# Nanobody variants against an Arthrobacter DUF1918 protein

The target was a DUF1918 domain-containing protein from Arthrobacter.

Target sequence: MSLLTATAITRIHDLGMLRRGDEIEAHRNREVHYSGYVEDTAPGLGIVWIRDVSDGRRAILHADEYAIWQISAD

Starting nanobody, numbered sequentially along the chain: EVQLVESGGGLVQPGGSLTLSCAASGSTSSIRVMAWYRQAPGKKRELVAGITTSGRTLYMDSVKGRFTISRDNAKNSVYLQMNSLRAEDTAVYYCAAFTQVSGSYGGLESYWGQGTLVTVSS

A model of the two together, with the target as the first chain:
């Protein structure tokens, strides 16, 4: 383990770095608006599809509207 | 709510050309991205090309230099010019629109056309 038990959070500017199943949070106005798992991306178009953990529904997010953070555990 | 109607599919020989058209109606001012996807039998649907409201484009690698996506804002239409067609381009092509949902938690909603078949065969 390189860090404590903590969850690492990484700002994702290039959606092409995300893989299916990655856990992400979508932030706007410094608040978490979505949390879920990546289902697909269209990086050049700024789109990420997630399975929202709060309601189990699919959400389609635009990276111009949300700061995308990848959540990982070391 | 957005409705999408594709046209322009058909049978063409390798090396040939087709132009696909997609006309959007309904709440078209909410559209942020329009795109073409395709699905060949037994394969996953894949993004072919897309265009944002600002005019930025994306192409899958195998179609770069052969396909061109364009937009006519006055007609709420998007076009896919397909040149130098190959057998592997054979698929049902779908138009998609990604719209801004109104409200405080706005994500995008997707709308899809019924598809138009493109067959590239000798």

All structures and outcomes here were computed, and none has been tested by experiment.

## L to F at position 108, S to G at position 110

Changing L to F at position 108 and S to G at position 110, both in the binder's CDR3, made predicted binding weaker than at the start. Neither design could be placed reliably on the target, so contacts offered no explanation.

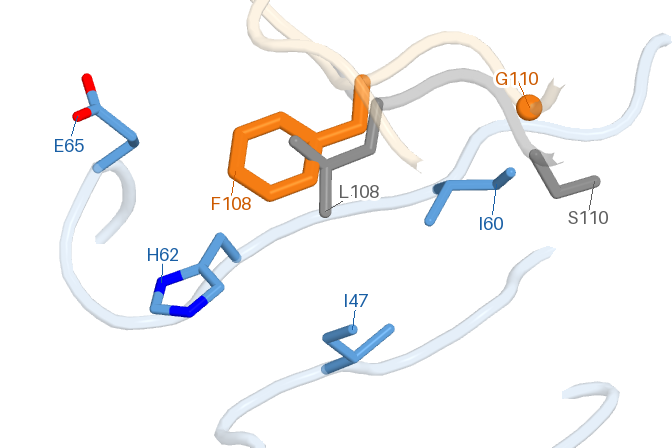
Edits at binder positions 108 and 110, with old side chains gray, new ones orange, and target I47, I60, H62 and E65 blue. In every panel, a dashed line is a polar contact in that particular model; the text counts only contacts that most of the models share.

## R to N at position 32, S to F at position 104

Computed binding went down from the start with R to N at position 32 in CDR1 and S to F at position 104 in CDR3. The pair removed a positive charge and added an aromatic ring, and the pose stayed uncertain.

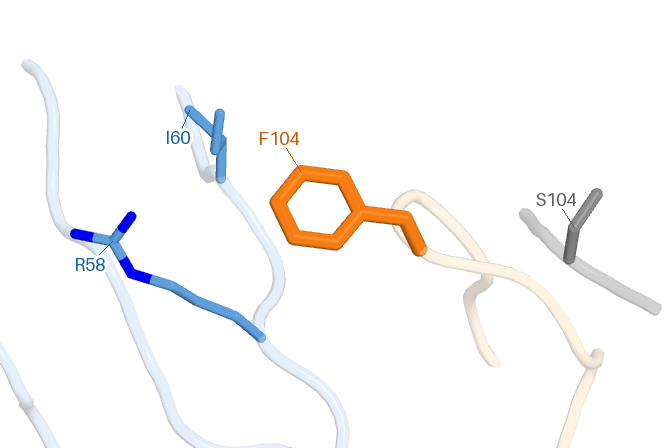
S to F at position 104, with target R58 and I60.

## G to E at position 50, T to S at position 52

Two CDR2 edits, G to E at position 50 and T to S at position 52, gave weaker predicted binding. One added an acidic side chain and the other removed a methyl group, but no dependable structure showed which mattered.

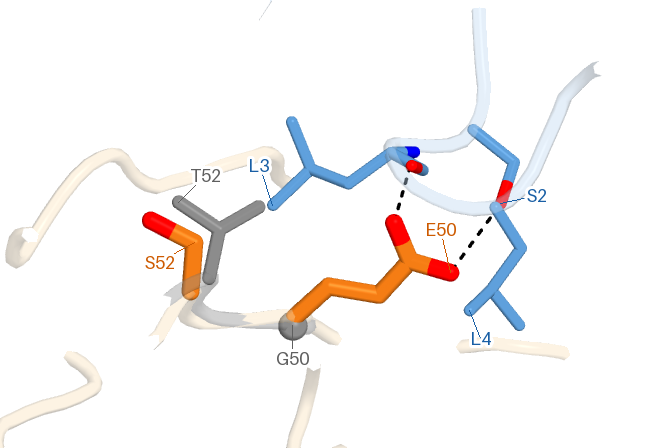
Edits at positions 50 and 52, with target S2, L3 and L4.

## R to N at position 32, Q to R at position 100

With R to N at position 32 and Q to R at position 100, computed binding went down. In effect, a positive charge moved from CDR1 to CDR3, without settling how the binder sat.

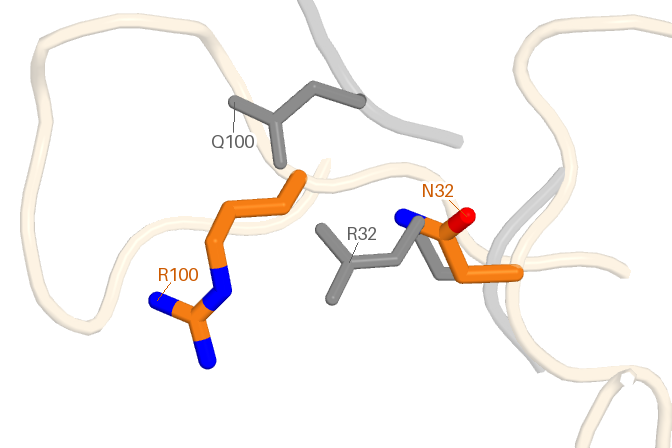
Edits at positions 32 and 100, with no target residue near enough to draw.

## F to N at position 98

Predicted binding was weaker after F to N at position 98 in CDR3. A small polar amide offers less hydrophobic surface than a phenyl ring, which may have mattered, though both poses were too doubtful to tell.

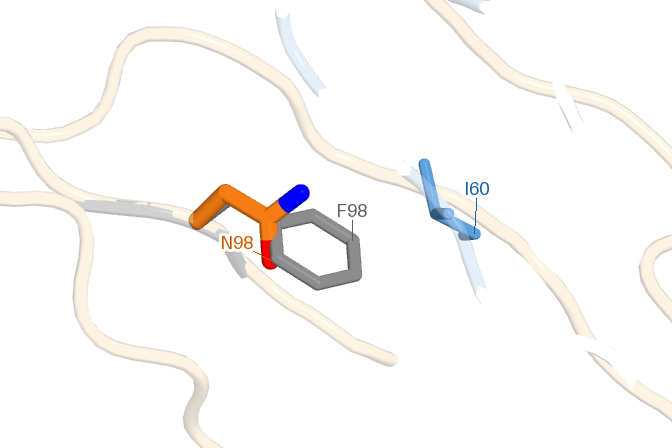
F to N at position 98, with target I60.

## Y to I at position 105, L to F at position 108

Combining Y to I at position 105 with L to F at position 108 sent computed binding down. CDR3 lost one ring and gained another, with no trustworthy contacts to interpret. The start remained the best design so far.

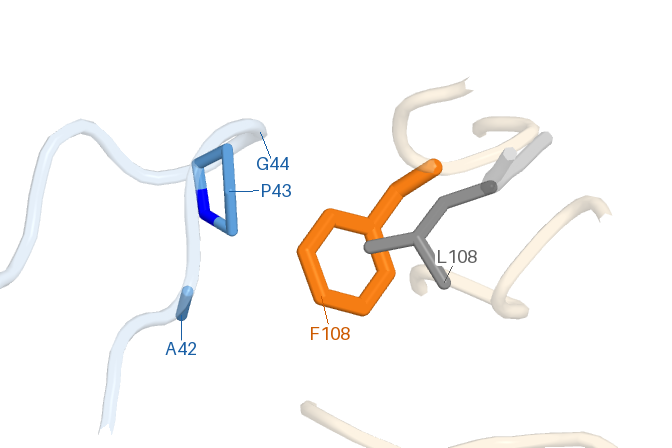
L to F at position 108, with target A42, P43 and G44.

## L to A at position 58

Predicted binding was far stronger with L to A at position 58 in CDR2, and this variant became the best design so far. The binder now took a well-defined pose, with A58 resting against G44 and L45 in a target helix.

Glycine has no side chain, so a partner packing against target G44 must come close to the backbone. Alanine's methyl group probably allowed that approach where the longer leucine had obstructed it.

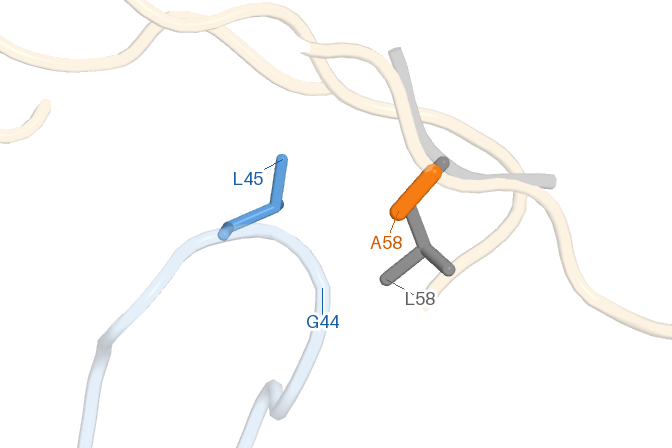
L to A at position 58, with target G44 and L45.

## Y to L at position 105, G to Y at position 106

Against the A58 design, Y to L at position 105 and G to Y at position 106 drove computed binding far down. Binder Y105 had lain against target R28 and H33, whereas L105 made a backbone hydrogen bond to target Y34. The backbone of G106 had bonded to target H62 and Y66; Y106 instead packed against target R57 and hydrogen-bonded to it and to the I60 backbone.

Binder G107 also gained a bond to target Y34, and L108 left target L61. CDR3 appeared to have shifted into a poorer arrangement despite its new bonds.

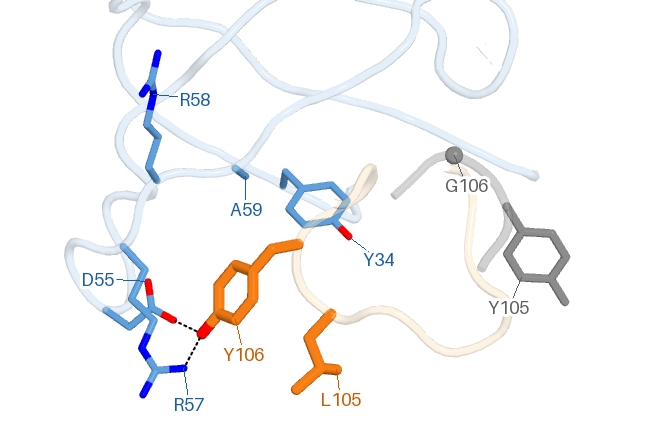
Edits at positions 105 and 106, with target Y34, D55 and R57.

## V to S at position 33, G to M at position 50

Much weaker predicted binding followed V to S at position 33 in CDR1 and G to M at position 50 in CDR2. Binder V33 had packed against target L45 and I47, and G50 had grazed L45; now the pose was uncertain. Serine may have suited that hydrophobic patch poorly, or methionine may have crowded it.

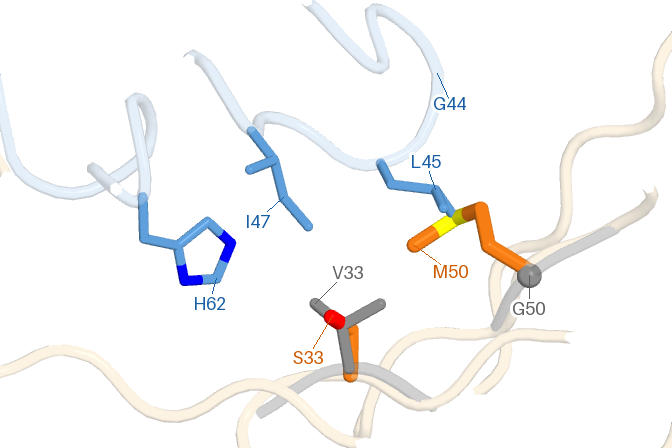
Edits at positions 33 and 50, overlaid on the earlier pose with target G44, L45, I47 and H62.

## G to K at position 50, L to F at position 108

Computed binding went down sharply with G to K at position 50 and L to F at position 108, and no reliable pose remained. Binder L108 had shared a backbone hydrogen bond with target I60 and nestled against I60, L61 and H62. A rigid ring might have fitted badly there, or lysine might have forced bulk and charge against target L45.

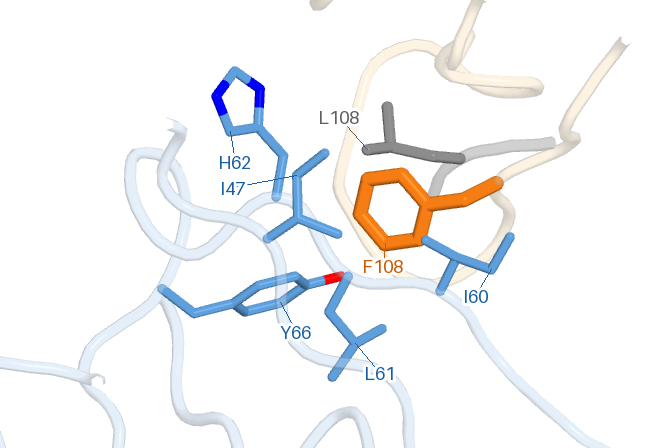
L to F at position 108, overlaid on the earlier pose with target I60, L61 and H62.

## Y to L at position 105

On its own, Y to L at position 105 made predicted binding weaker. Leucine kept the packing against target H33 and gained a backbone hydrogen bond to target Y66, but lost tyrosine's contact with target R28. A purely hydrocarbon side chain may have suited this partly polar patch less well. The milder loss suggested that Y106 had added to the damage in the earlier pair.

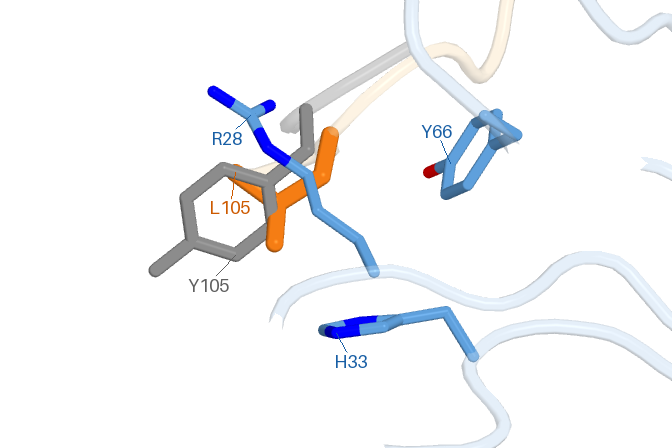
Y to L at position 105, with target R28, H33 and Y66.

## V to A at position 33, R to G at position 56

The variant with V to A at position 33 and R to G at position 56 had far weaker predicted binding and no settled pose. In CDR2, R56 had formed a salt bridge with target D64 and a hydrogen bond to the target G44 backbone. Glycine could replace neither side-chain interaction, while A33 offered less surface for target L45 and I47. Either loss could have been responsible.

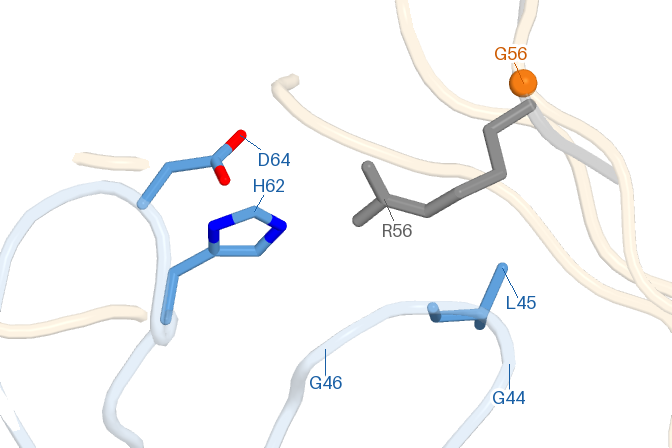
R to G at position 56, with target G44, L45 and D64.

## S to V at position 104

Computed binding went down after S to V at position 104. Serine had only brushed target Y34 and Y66, and valine made no lasting contact. Elsewhere, binder Y105, G106 and L108 lost contacts with target H33, H62 and L61 respectively, and binder K44 came near the similarly charged target R20. The branched valine may have altered the loop's shape and so moved its neighbours.

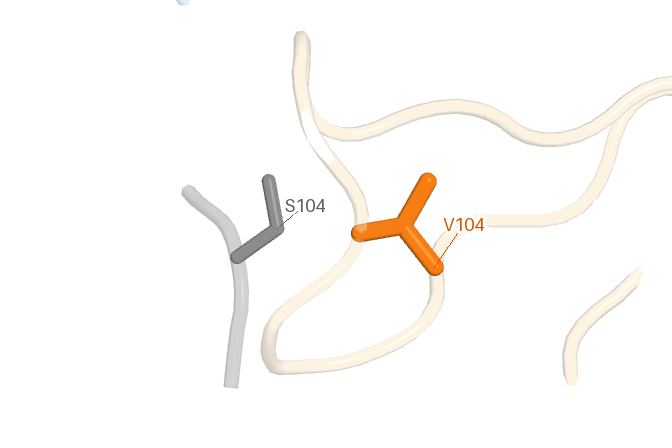
S to V at position 104, with no target residue near enough to draw.

## S to H at position 110

Changing S to H at position 110 left predicted binding weaker. Histidine packed against target I60, which serine had scarcely reached, and binder Y105 gained a backbone bond to target Y66. However, G106 lost its backbone bond with target H62, and L108 its packing against target L61. The larger residue seemed to gain contact at the expense of the loop's overall fit.

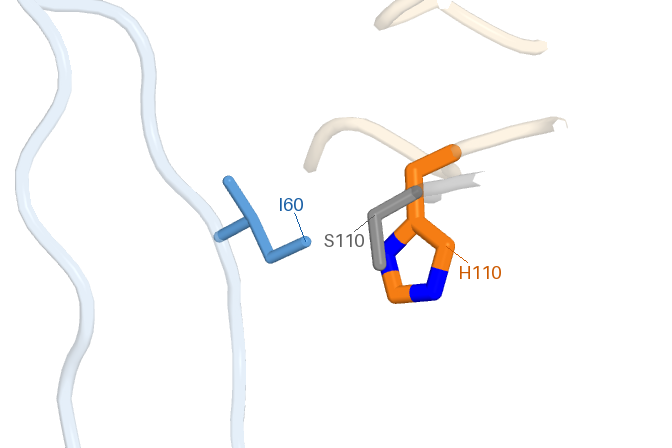
S to H at position 110, with target I60.

## R to W at position 56, Y to A at position 105

Together, R to W at position 56 and Y to A at position 105 took computed binding far down and left the pose unresolved. Tryptophan could not supply the salt bridge to target D64, and alanine lacked the ring that had met target R28 and H33. Their separate costs were unknown.

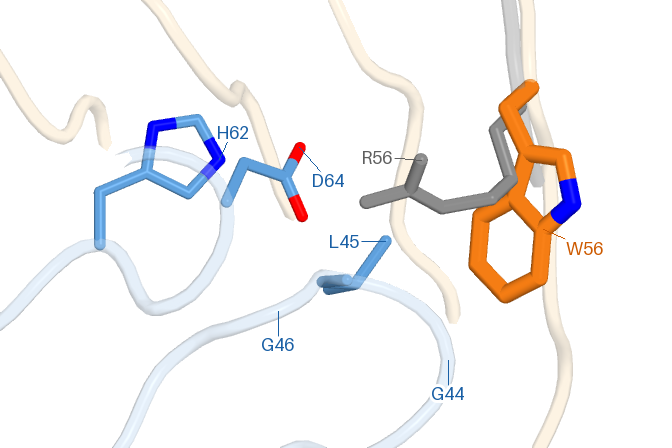
R to W at position 56, overlaid on the earlier pose with target G44, H62 and D64.

## T to S at position 52, G to Y at position 106

Predicted binding was much weaker with T to S at position 52 and G to Y at position 106, and the binder's placement became uncertain. T52 had packed against target L45, perhaps through the methyl group that serine lacks. Y106 again accompanied a large loss, suggesting a poor fit for its ring near target H62 and Y66, though it was never tried alone.

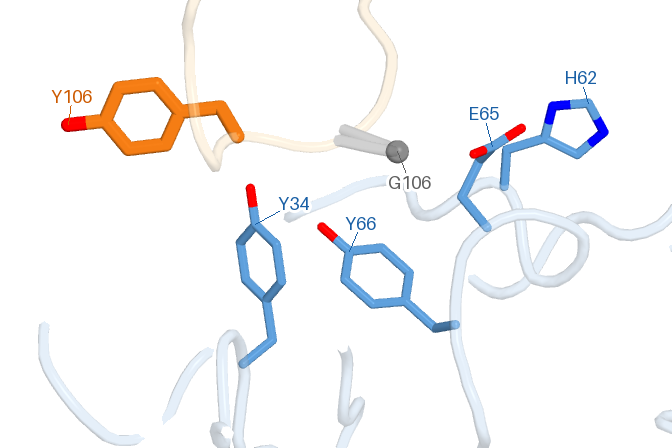
G to Y at position 106, overlaid on the earlier pose with target Y34, H62, E65 and Y66.

## Q to L at position 100, G to R at position 106

Computed binding went up with Q to L at position 100 and G to R at position 106, and both joined A58 in the best design so far. Q100 had made no persistent contact, whereas L100 lay against target E65. R106 gave up glycine's backbone bonds to target H62 and Y66 and only skimmed target Y34.

Binder V33 gained packing against target H62, Y105 exchanged target R28 for Y34, and R56 lost its bond to target G44. The new packing may have outweighed the lost bonds, but neither edit could be credited alone.

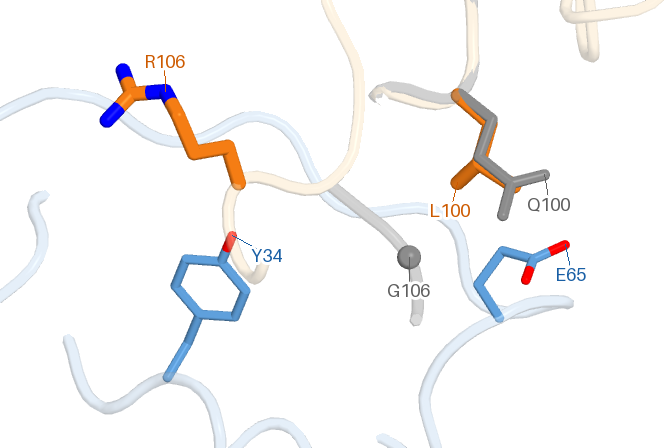
Edits at positions 100 and 106, with target Y34 and E65.

## I to Y at position 51, Y to N at position 105

Adding I to Y at position 51 and Y to N at position 105 made predicted binding stronger, and both were kept. Position 51, in CDR2, made only glancing contact with target L45 before and after. N105 replaced tyrosine's packing against target H33 and Y34 with a hydrogen bond to Y34, while binder R106 gained packing against target E65. The compact amide may have let its neighbour settle, although Y51 could have contributed indirectly.

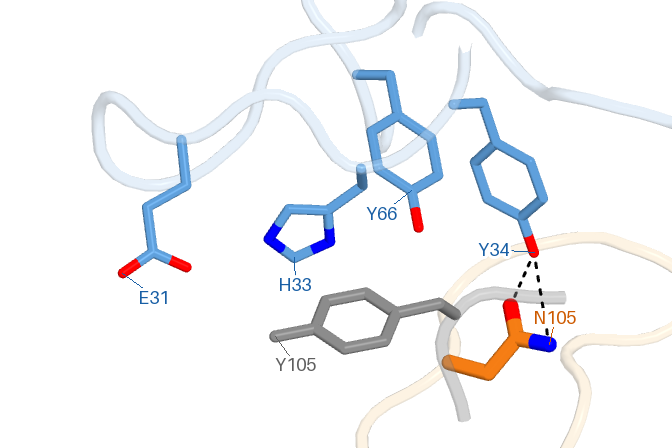
Y to N at position 105, with target E31, H33, Y34 and Y66.

## The final design and what the predictions favored

The best design overall carried Y51, A58, L100, N105 and R106. Its interface was modelled with confidence, and its predicted binding was far stronger than at the start.

Final sequence: EVQLVESGGGLVQPGGSLTLSCAASGSTSSIRVMAWYRQAPGKKRELVAGYTTSGRTAYMDSVKGRFTISRDNAKNSVYLQMNSLRAEDTAVYYCAAFTLVSGSNRGLESYWGQGTLVTVSS

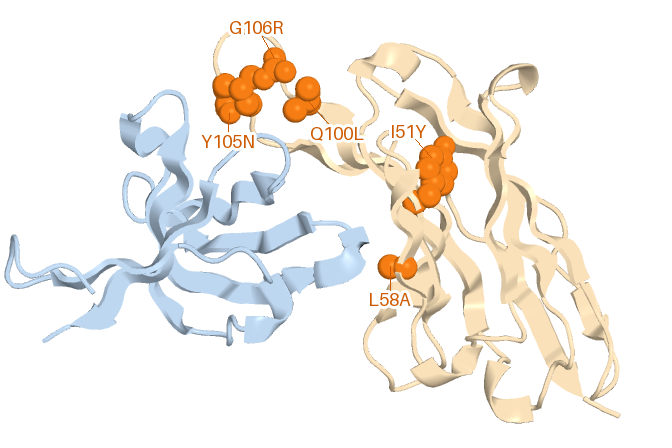
The whole final complex, with the target pale blue, the binder pale orange, and side chains that differ from the start as orange spheres.

The predictions favored close hydrophobic packing around target G44, L45 and I47. The clearest preference was for a small side chain, alanine, at binder position 58. Binder V33, T52 and framework L47 also covered target L45, while the ring of F98 met target I47 and W49. L108 supplied aliphatic packing against target I60 and H62 and a backbone bond to I60.

Around this core, the favored design matched polar groups. Binder R56 and R106 formed salt bridges with target D64 and E65 respectively, and L100 packed against E65. R106 also contacted target Y66 and lay against target R28 despite their like charges. At position 105, a small amide hydrogen-bonded to target Y34.

Single edits argued against L58, N98, V104, L105 and H110 in the binder. With less certainty, because the edits came in pairs, the predictions also disfavored adding a side chain at position 50, shrinking V33 or T52, removing the charge of R56, and placing aromatic rings at positions 106 or 108.